# Substitutions in an antibody Fv against the YcgL domain-containing protein EDC23_2505

The target is EDC23_2505 from Thiohalophilus, whose residues carry no prefix: MNAVSCYVYRSRRKPGTYVYLPVENDWSDVPEHIQQILGETEQFLELALTPERQLALCTGADVIAAIQEQGFYLQMPPGDKSVTSL

The starting Fv has heavy (H:) and light (L:) chains, each numbered sequentially: VH: QVQLVQSGAEVKKPGASVKVSCKASGYNLTGSLFHWVRQAPGQGLEWMGYIYYRDGETKYHQNFKDRVTMTRDTSISTAYMELSRLRSDDTAVYYCARRLAFLPAGYSKPYWGQGTTVTVSS VL: DIVMSQSPSSLSASVGDRVTITCKSSQSISDNYFGFDLLAWYQQKPGKSPKLLIYWAKYRQSGVPDRFSGSGSGTDFTLTISSLQPEDFATYYCQQSSDPPTFGQGTKLEIK

Co-folded model of the target and the binder:
Amino acid sequence: MNAVSCYVYRSRRKPGTYVYLPVENDWSDVPEHIQQILGETEQFLELALTPERQLALCTGADVIAAIQEQGFYLQMPPGDKSVTSL
Amino acid sequence: QVQLVQSGAEVKKPGASVKVSCKASGYNLTGSLFHWVRQAPGQGLEWMGYIYYRDGETKYHQNFKDRVTMTRDTSISTAYMELSRLRSDDTAVYYCARRLAFLPAGYSKPYWGQGTTVTVSS
Amino acid sequence: DIVMSQSPSSLSASVGDRVTITCKSSQSISDNYFGFDLLAWYQQKPGKSPKLLIYWAKYRQSGVPDRFSGSGSGTDFTLTISSLQPEDFATYYCQQSSDPPTFGQGTKLEIK
């Protein structure tokens, strides 16, 4: 699978929380209540993401799947038990 | 849209094993968690465990960990749940439910299979 | 495991009625970092799989009618159907998403 361009934003209000967007600064697929929880964000990183890429808490495949299904990926801080729960 | 189609109803005797399949279709499944939940007749829902589709990592509820095995076959987009040493109180409808991995629970919409009825009787 | 207790176990109502169903957790199910409540409400009709109505205690899933609303926080939660429709007769479950996830015992809503 080819690399997918991603634009990564970090939340000032919620340290350790990141949002991956496929289009720079395009939040249209992110629900308003999620945006409100995040508060102010800043672009932290731009990368070309491959499925094999190892990230701190997941892989590039996890991020690409979320972007394909819902248009963004929300990375929770380490230790959130709900990320693998039902 | 993700769609989950489960294998057909099974009738088993106590002591046997059952293996239920959950075939997924739609789009990219690599970032998926497949959860298994059962429902005894007239009862509520009971979580059994999950398998992470990409690498096969599992987590089982304590009540099932000695008898359940969850696997997947990525070549046919299918998750499996096998329950061994069946007892009459294992009679239930078994559901698979898929959600995206590593997102907050509740937000990532789970997709449910139609359920597989397993009857365990002498 | 966190025990989820629903009330009532069953109720009868007429089309157009306002219905409330409660769910109480044995301990707080608020997310440690954001503080939102890890509670979902499901609808299940006979012979069908559960359908997600409400996530994080109060947010409707896409495609769920406006008459369904969720409220509460911490340990006490409520599902409200503001004007009951014929298709709303079902069993309703709350579910918490801590570790492990657990469900309430269900509330069967029947036509009067």

All structures and binding effects are computed, and none has been tested experimentally.

## Phenylalanine in place of H:Ala97, methionine in place of L:Tyr33

H:Ala97 grazes Leu86, while L:Tyr33 hydrogen-bonds to Lys14 and Pro15 and touches Pro77. The mutant is predicted to bind far worse than the starting design, which remains the current lead. No reliable pose emerges to explain why.

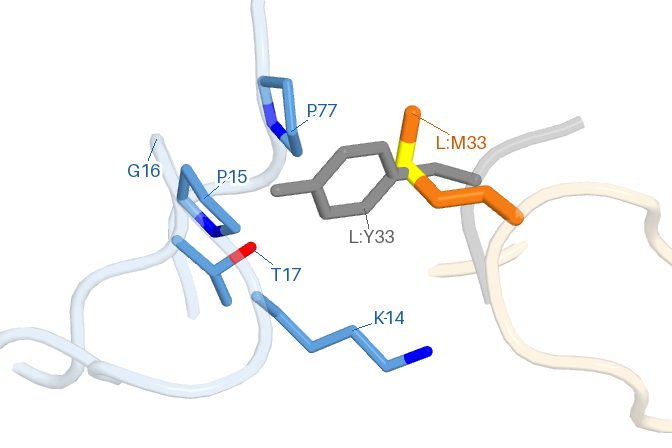
Methionine in place of L:Tyr33 near Lys14, Pro15 and Pro77, with the old side chain gray, the new orange and the target blue. The close-ups each come from a single predicted structure, whose polar contacts are dashed; a bond that most other predictions lack is treated as absent in the text.

## Serine in place of L:Tyr55, tyrosine in place of L:Ser98

Framework residue L:Tyr55 hydrogen-bonds to His33, and the L:Ser98 backbone to Ser85. Predicted binding is essentially unchanged. Serine loses His33, apparently a dispensable contact, while tyrosine keeps the backbone bond.

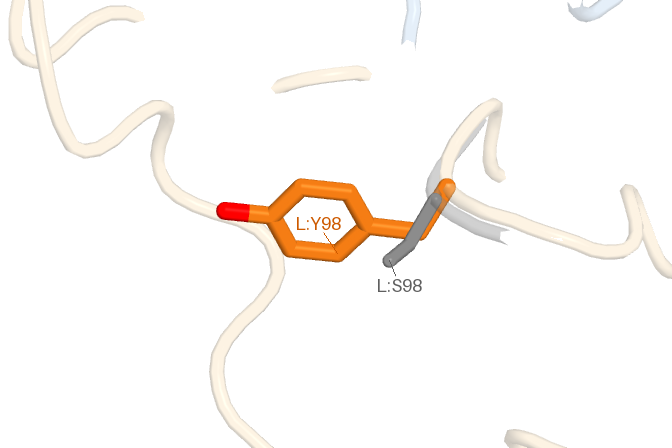
Tyrosine in place of L:Ser98, with no target residue near enough to draw.

## Alanine in place of H:Ser32, proline in place of H:Phe102

H:Ser32 makes no steady contact. In CDR-H3, H:Phe102 lies against Cys58, Asp62 and Thr84, its backbone bonding to Tyr73 and Val83. The pair is computed to be neutral for binding. Proline, lacking an amide hydrogen, only touches Tyr73, but a new salt bridge between H:Arg54 and Asp62 may compensate.

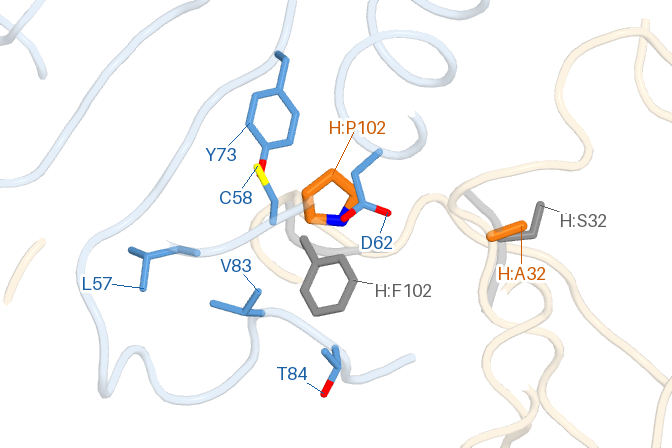
Proline in place of H:Phe102 and alanine in place of H:Ser32, with Asp62 and Tyr73.

## Leucine in place of H:Ala101, aspartate in place of L:Ser97

H:Ala101 brushes Asp62, Tyr73 and Val83; L:Ser97 hydrogen-bonds to Ser85 and Leu86. These interface substitutions are predicted to disfavor binding. Leucine reaches Val83 and Thr84, and aspartate keeps only the Leu86 bond. Its charge may be unwelcome beside the target's C-terminus.

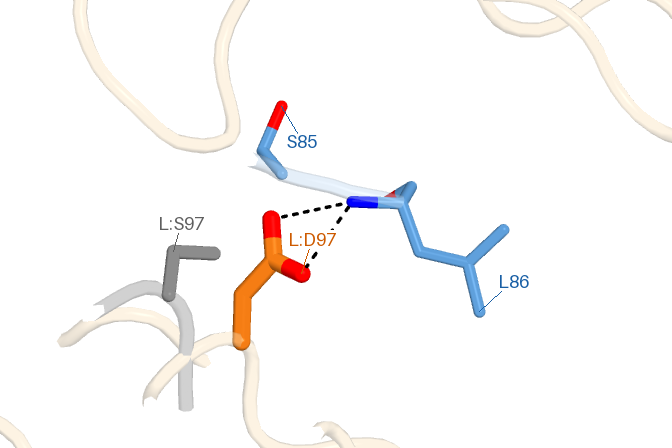
Aspartate in place of L:Ser97, beside Ser85 and Leu86.

## Threonine in place of H:Asn28, aspartate in place of H:Glu57, leucine in place of L:Phe34

H:Asn28 hydrogen-bonds to Gln68, H:Glu57 has no steady partner, and L:Phe34 in CDR-L1 covers Lys14, Thr17, Ile37 and Met76. The mutant is comparable to the current lead in modeled binding. The Gln68 bond disappears, but leucine keeps all of phenylalanine's partners except Thr17, suggesting that the ring is unnecessary.

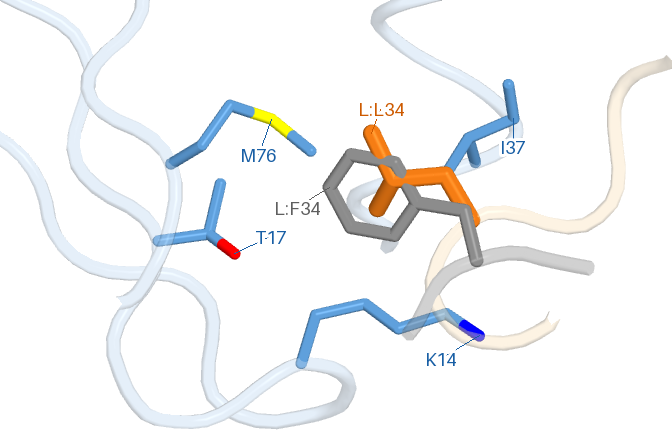
Leucine in place of L:Phe34, near Lys14, Ile37 and Met76.

## Asparagine in place of H:Leu33, arginine in place of H:Leu100

H:Leu33 touches Thr84, and H:Leu100 rests on helical residues Ala65, Ala66, Glu69 and Gln70. The mutant is expected to bind worse. Asparagine bonds to the Val83 backbone, while arginine forms a salt bridge with Glu69 but leaves Ala65 and Gln70. Nonpolar packing may suit this helix better.

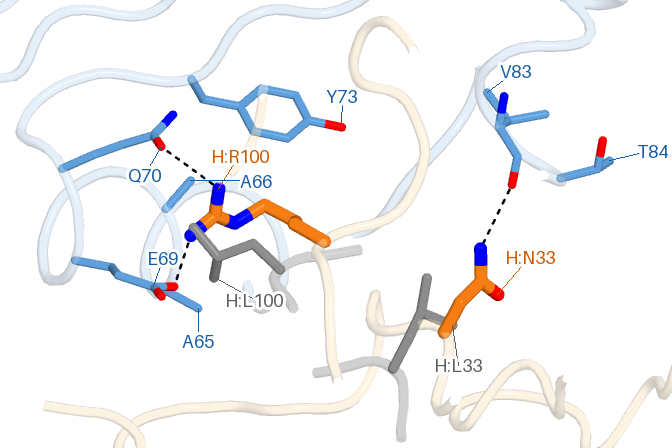
Arginine in place of H:Leu100 and asparagine in place of H:Leu33, with Glu69 and Val83.

## Asparagine in place of H:Leu33, threonine in place of H:His35, leucine in place of H:Phe102

All three original residues contact Thr84, and H:His35 also meets Ser85 and Leu86. Computed binding is about the same. In a shifted pose, asparagine hydrogen-bonds to Thr84, threonine touches Leu86, and leucine meets Leu57 and Thr84, perhaps offsetting the lost contacts.

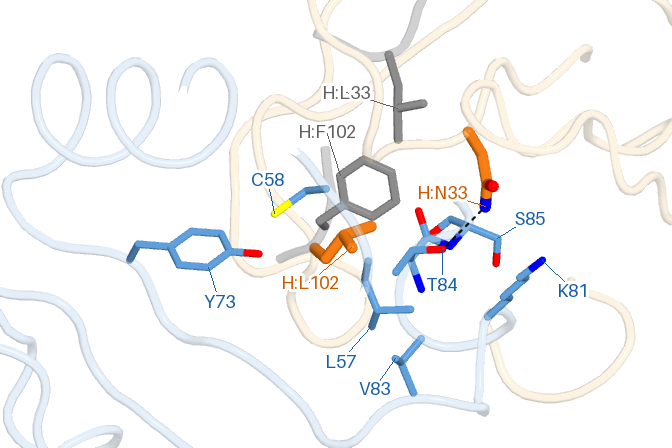
Leucine in place of H:Phe102 and asparagine in place of H:Leu33, with Leu57 and Thr84.

## Arginine in place of H:Tyr52, tyrosine in place of H:Ala105

H:Tyr52 hydrogen-bonds to Asp62; H:Ala105 nestles against Ser82 and Ser85, its backbone bonding to Ser82. The pair is predicted to be favorable for binding, and the mutant becomes the current lead. The pose shifts, arginine finds no steady partner, and tyrosine meets Met76. Aromatic packing against methionine may help, though neither substitution is isolated.

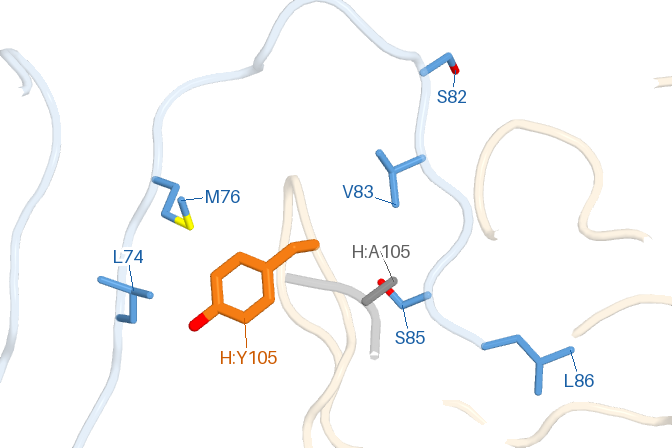
Tyrosine in place of H:Ala105, near Met76 and Ser82.

## Tyrosine in place of H:Arg52, glutamate in place of L:Asp31

H:Arg52 is unengaged, while L:Asp31 bonds to the Asp80 backbone despite their like charges. Together these substitutions favor modeled binding, and both are carried forward. Tyrosine recovers its Asp62 bond, and the longer glutamate adds contact with Gly79 while staying near Asp80. Either could account for the gain.

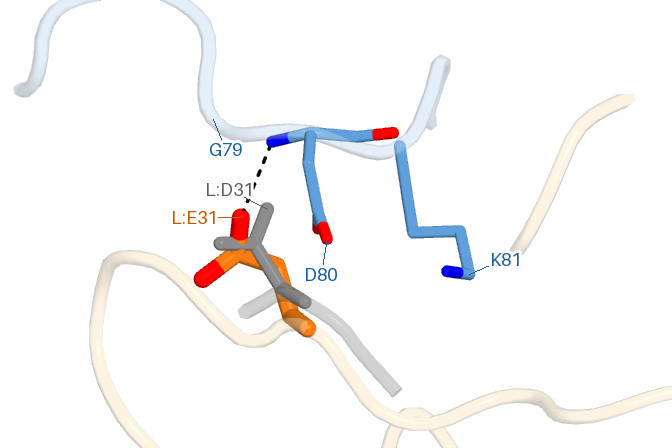
Glutamate in place of L:Asp31, beside Gly79 and Asp80.

## Glutamine in place of H:Arg98, isoleucine in place of H:Leu103, glutamine in place of L:Glu31

H:Arg98 forms a salt bridge with Glu69, H:Leu103 contacts Tyr73 and Ser85, and L:Glu31 meets Gly79 and Asp80. The mutant is a far weaker predicted binder than the current lead. Its pose is uncertain, but neutral glutamine cannot keep the salt bridge, a plausible cost.

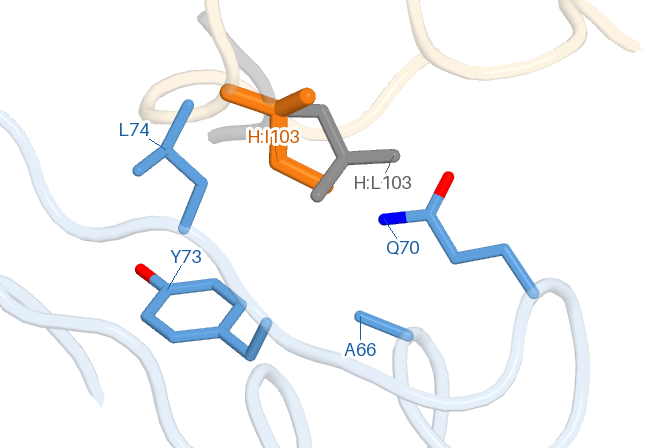
Isoleucine in place of H:Leu103, near Tyr73 and Leu74.

## Isoleucine in place of L:Phe34, leucine in place of L:Tyr55

L:Phe34 now touches Lys14, Met76 and Pro77, and L:Tyr55 bonds to His33. The mutant is predicted to bind worse. Isoleucine loses Met76 and leucine loses His33. Since losing the His33 contact is tolerated in an earlier mutant, a poor fit of the β-branched isoleucine seems the likelier cause.

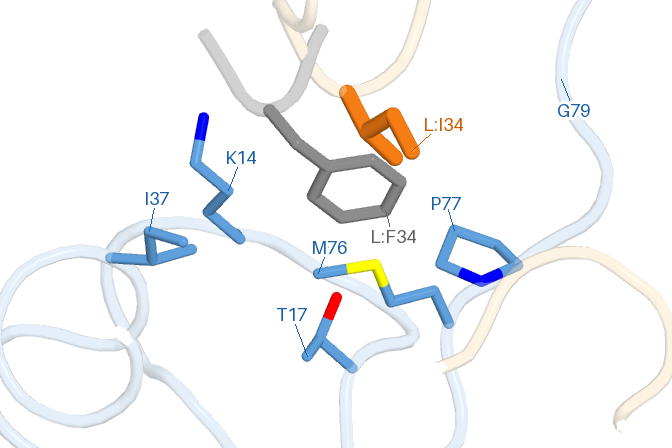
Isoleucine in place of L:Phe34, near Lys14, Met76 and Pro77.

## Valine in place of H:His35, histidine in place of H:Arg98, glutamine in place of L:Asp99

H:His35 contacts Ser85 and Leu86, H:Arg98 pairs with Glu69, and L:Asp99 hydrogen-bonds to Ser82 and Thr84. Modeled binding is severely impaired. The pose shifts and all three positions lose their polar contacts, though valine still touches Leu86. This again implicates the salt bridge without isolating it.

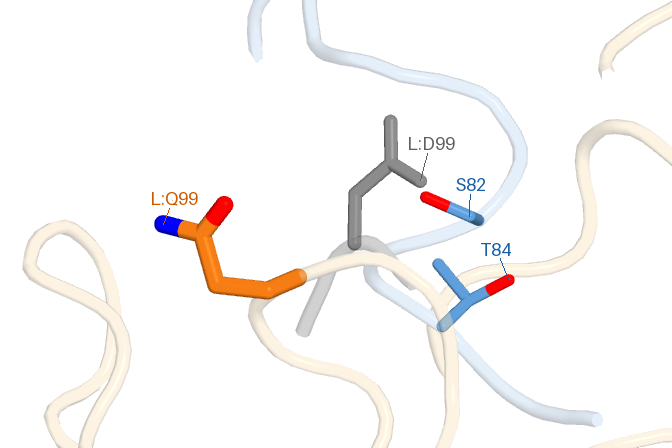
Glutamine in place of L:Asp99, with Ser82 and Thr84.

## Isoleucine in place of H:Thr30, valine in place of L:Phe36, tyrosine in place of L:Trp56

H:Thr30 skims Ala61 and Asp62. L:Phe36 covers Ile37 and Met76, and L:Trp56 covers His33, Ile34 and Ile37. The combination is computed to be strongly unfavorable for binding. All three replacements scarcely reach the target, suggesting that the hydrophobic helix around Ile37 needs large side chains.

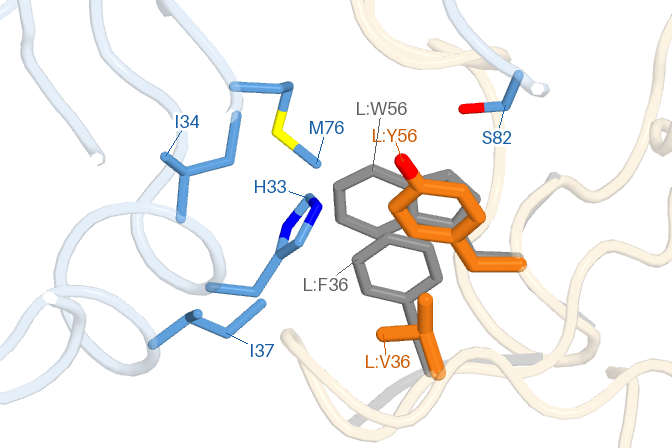
Tyrosine in place of L:Trp56 and valine in place of L:Phe36, with His33, Ile34 and Ile37.

## Asparagine in place of H:Arg99, tyrosine in place of L:Gln95

Both original residues touch Leu86, and H:Arg99 bonds to its backbone. These substitutions strongly disfavor predicted binding. In the shifted pose tyrosine still touches Leu86, but asparagine only grazes the target's tail, probably being too short to replace arginine.

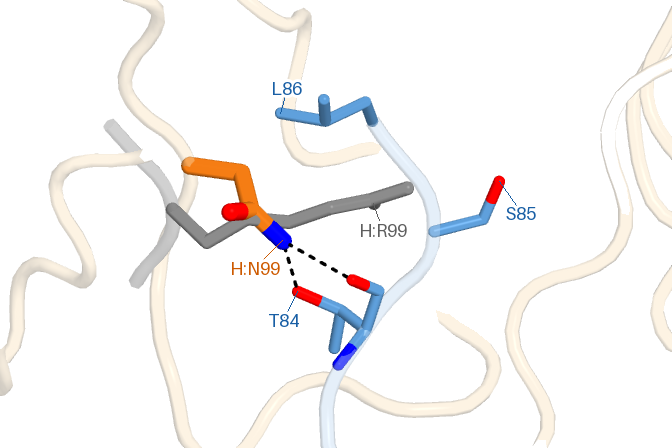
Asparagine in place of H:Arg99, near Thr84, Ser85 and Leu86.

## Histidine in place of H:Tyr27, alanine in place of H:Tyr105, leucine in place of L:Phe34

H:Tyr27 lacks steady contacts, H:Tyr105 meets Met76, Gly79 and Val83, and L:Phe34 touches Lys14, Met76 and Pro77. The mutant is a stronger predicted binder than the current lead and replaces it. Histidine stays unengaged, alanine restores the Ser82 bonds, and leucine fits against Lys14, Thr17, Ile37 and Met76. This leucine also appears in a neutral mutant, so the gain may depend on the combination.

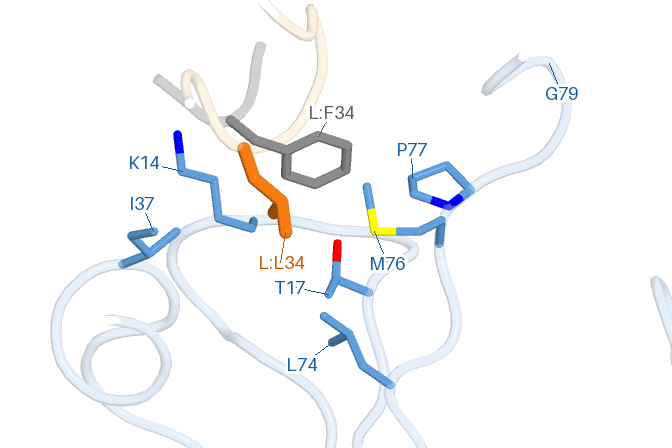
Leucine in place of L:Phe34, with Lys14, Thr17, Ile37 and Met76.

## Arginine in place of L:Tyr33, lysine in place of L:Leu34

L:Tyr33 rests on Pro77, and L:Leu34 occupies the patch around Ile37 and Met76. The mutant is expected to bind far worse. Arginine gains a salt bridge with Asp80, but lysine disengages, probably because its charge suits that largely nonpolar patch poorly.

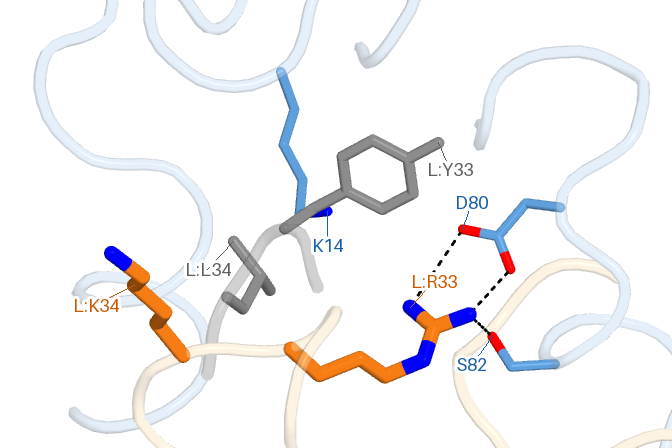
Arginine in place of L:Tyr33 and lysine in place of L:Leu34, with Lys14 and Asp80 and the old binder overlaid on the new pose.

## Threonine in place of H:Tyr50, tryptophan in place of H:Phe102

Both original residues touch Thr84, and the H:Phe102 backbone bonds to Tyr73 and Val83. Predicted binding is greatly impaired. Threonine merely brushes Val83, while tryptophan lies against Asp62, Tyr73 and Lys81 without those bonds. Mutants with proline or leucine here tolerate losing the bonds, so excess bulk or the loss of H:Tyr50 is the likelier cause.

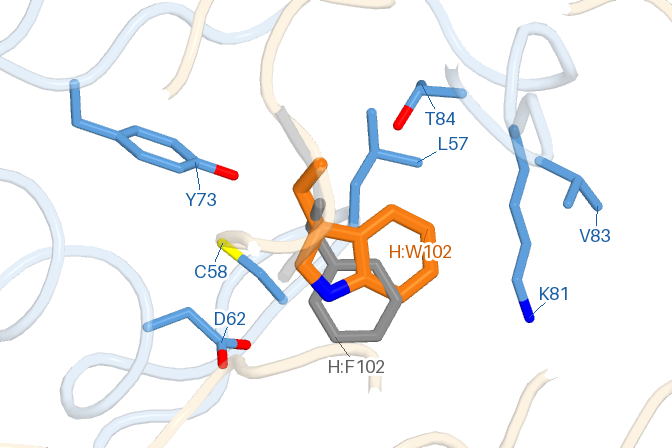
Tryptophan in place of H:Phe102, near Asp62, Tyr73 and Lys81.

## Histidine in place of H:Tyr27, glutamate in place of L:Asp31, leucine in place of L:Phe34: the resulting design

The best design retains these three substitutions and is predicted to bind far better than the starting Fv: VH: QVQLVQSGAEVKKPGASVKVSCKASGHNLTGSLFHWVRQAPGQGLEWMGYIYYRDGETKYHQNFKDRVTMTRDTSISTAYMELSRLRSDDTAVYYCARRLAFLPAGYSKPYWGQGTTVTVSS VL: DIVMSQSPSSLSASVGDRVTITCKSSQSISENYLGFDLLAWYQQKPGKSPKLLIYWAKYRQSGVPDRFSGSGSGTDFTLTISSLQPEDFATYYCQQSSDPPTFGQGTKLEIK

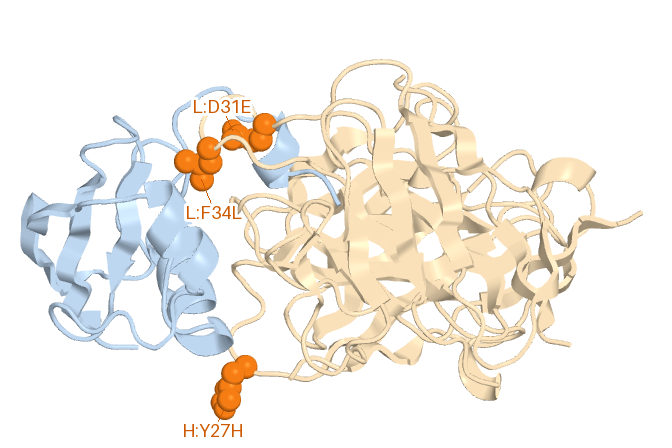
The final complex, with the target pale blue, the binder pale orange and side chains that differ from the start as orange spheres.

The predictions favor a binder that holds the target's tail, Ser82 to Leu86, through hydrogen bonds from a long H:Arg99, an uncharged L:Ser97 and the H:Ala105 backbone, with H:Tyr50 against Thr84. On the helix from Asp62 to Gln70, they favor a hydrogen-bonding H:Tyr52, a positive H:Arg98 and a nonpolar H:Leu100. The surface around Ile34, Ile37 and Met76 appears to want hydrophobic cover from L:Leu34 and the large aromatics L:Phe36 and L:Trp56.

They argue against shortening the two CDR-H3 arginines, shrinking those aromatics, enlarging H:Phe102, or placing charge at H:Leu100, L:Leu34 or L:Ser97. Because every mutant combines substitutions, each of these preferences remains an inference.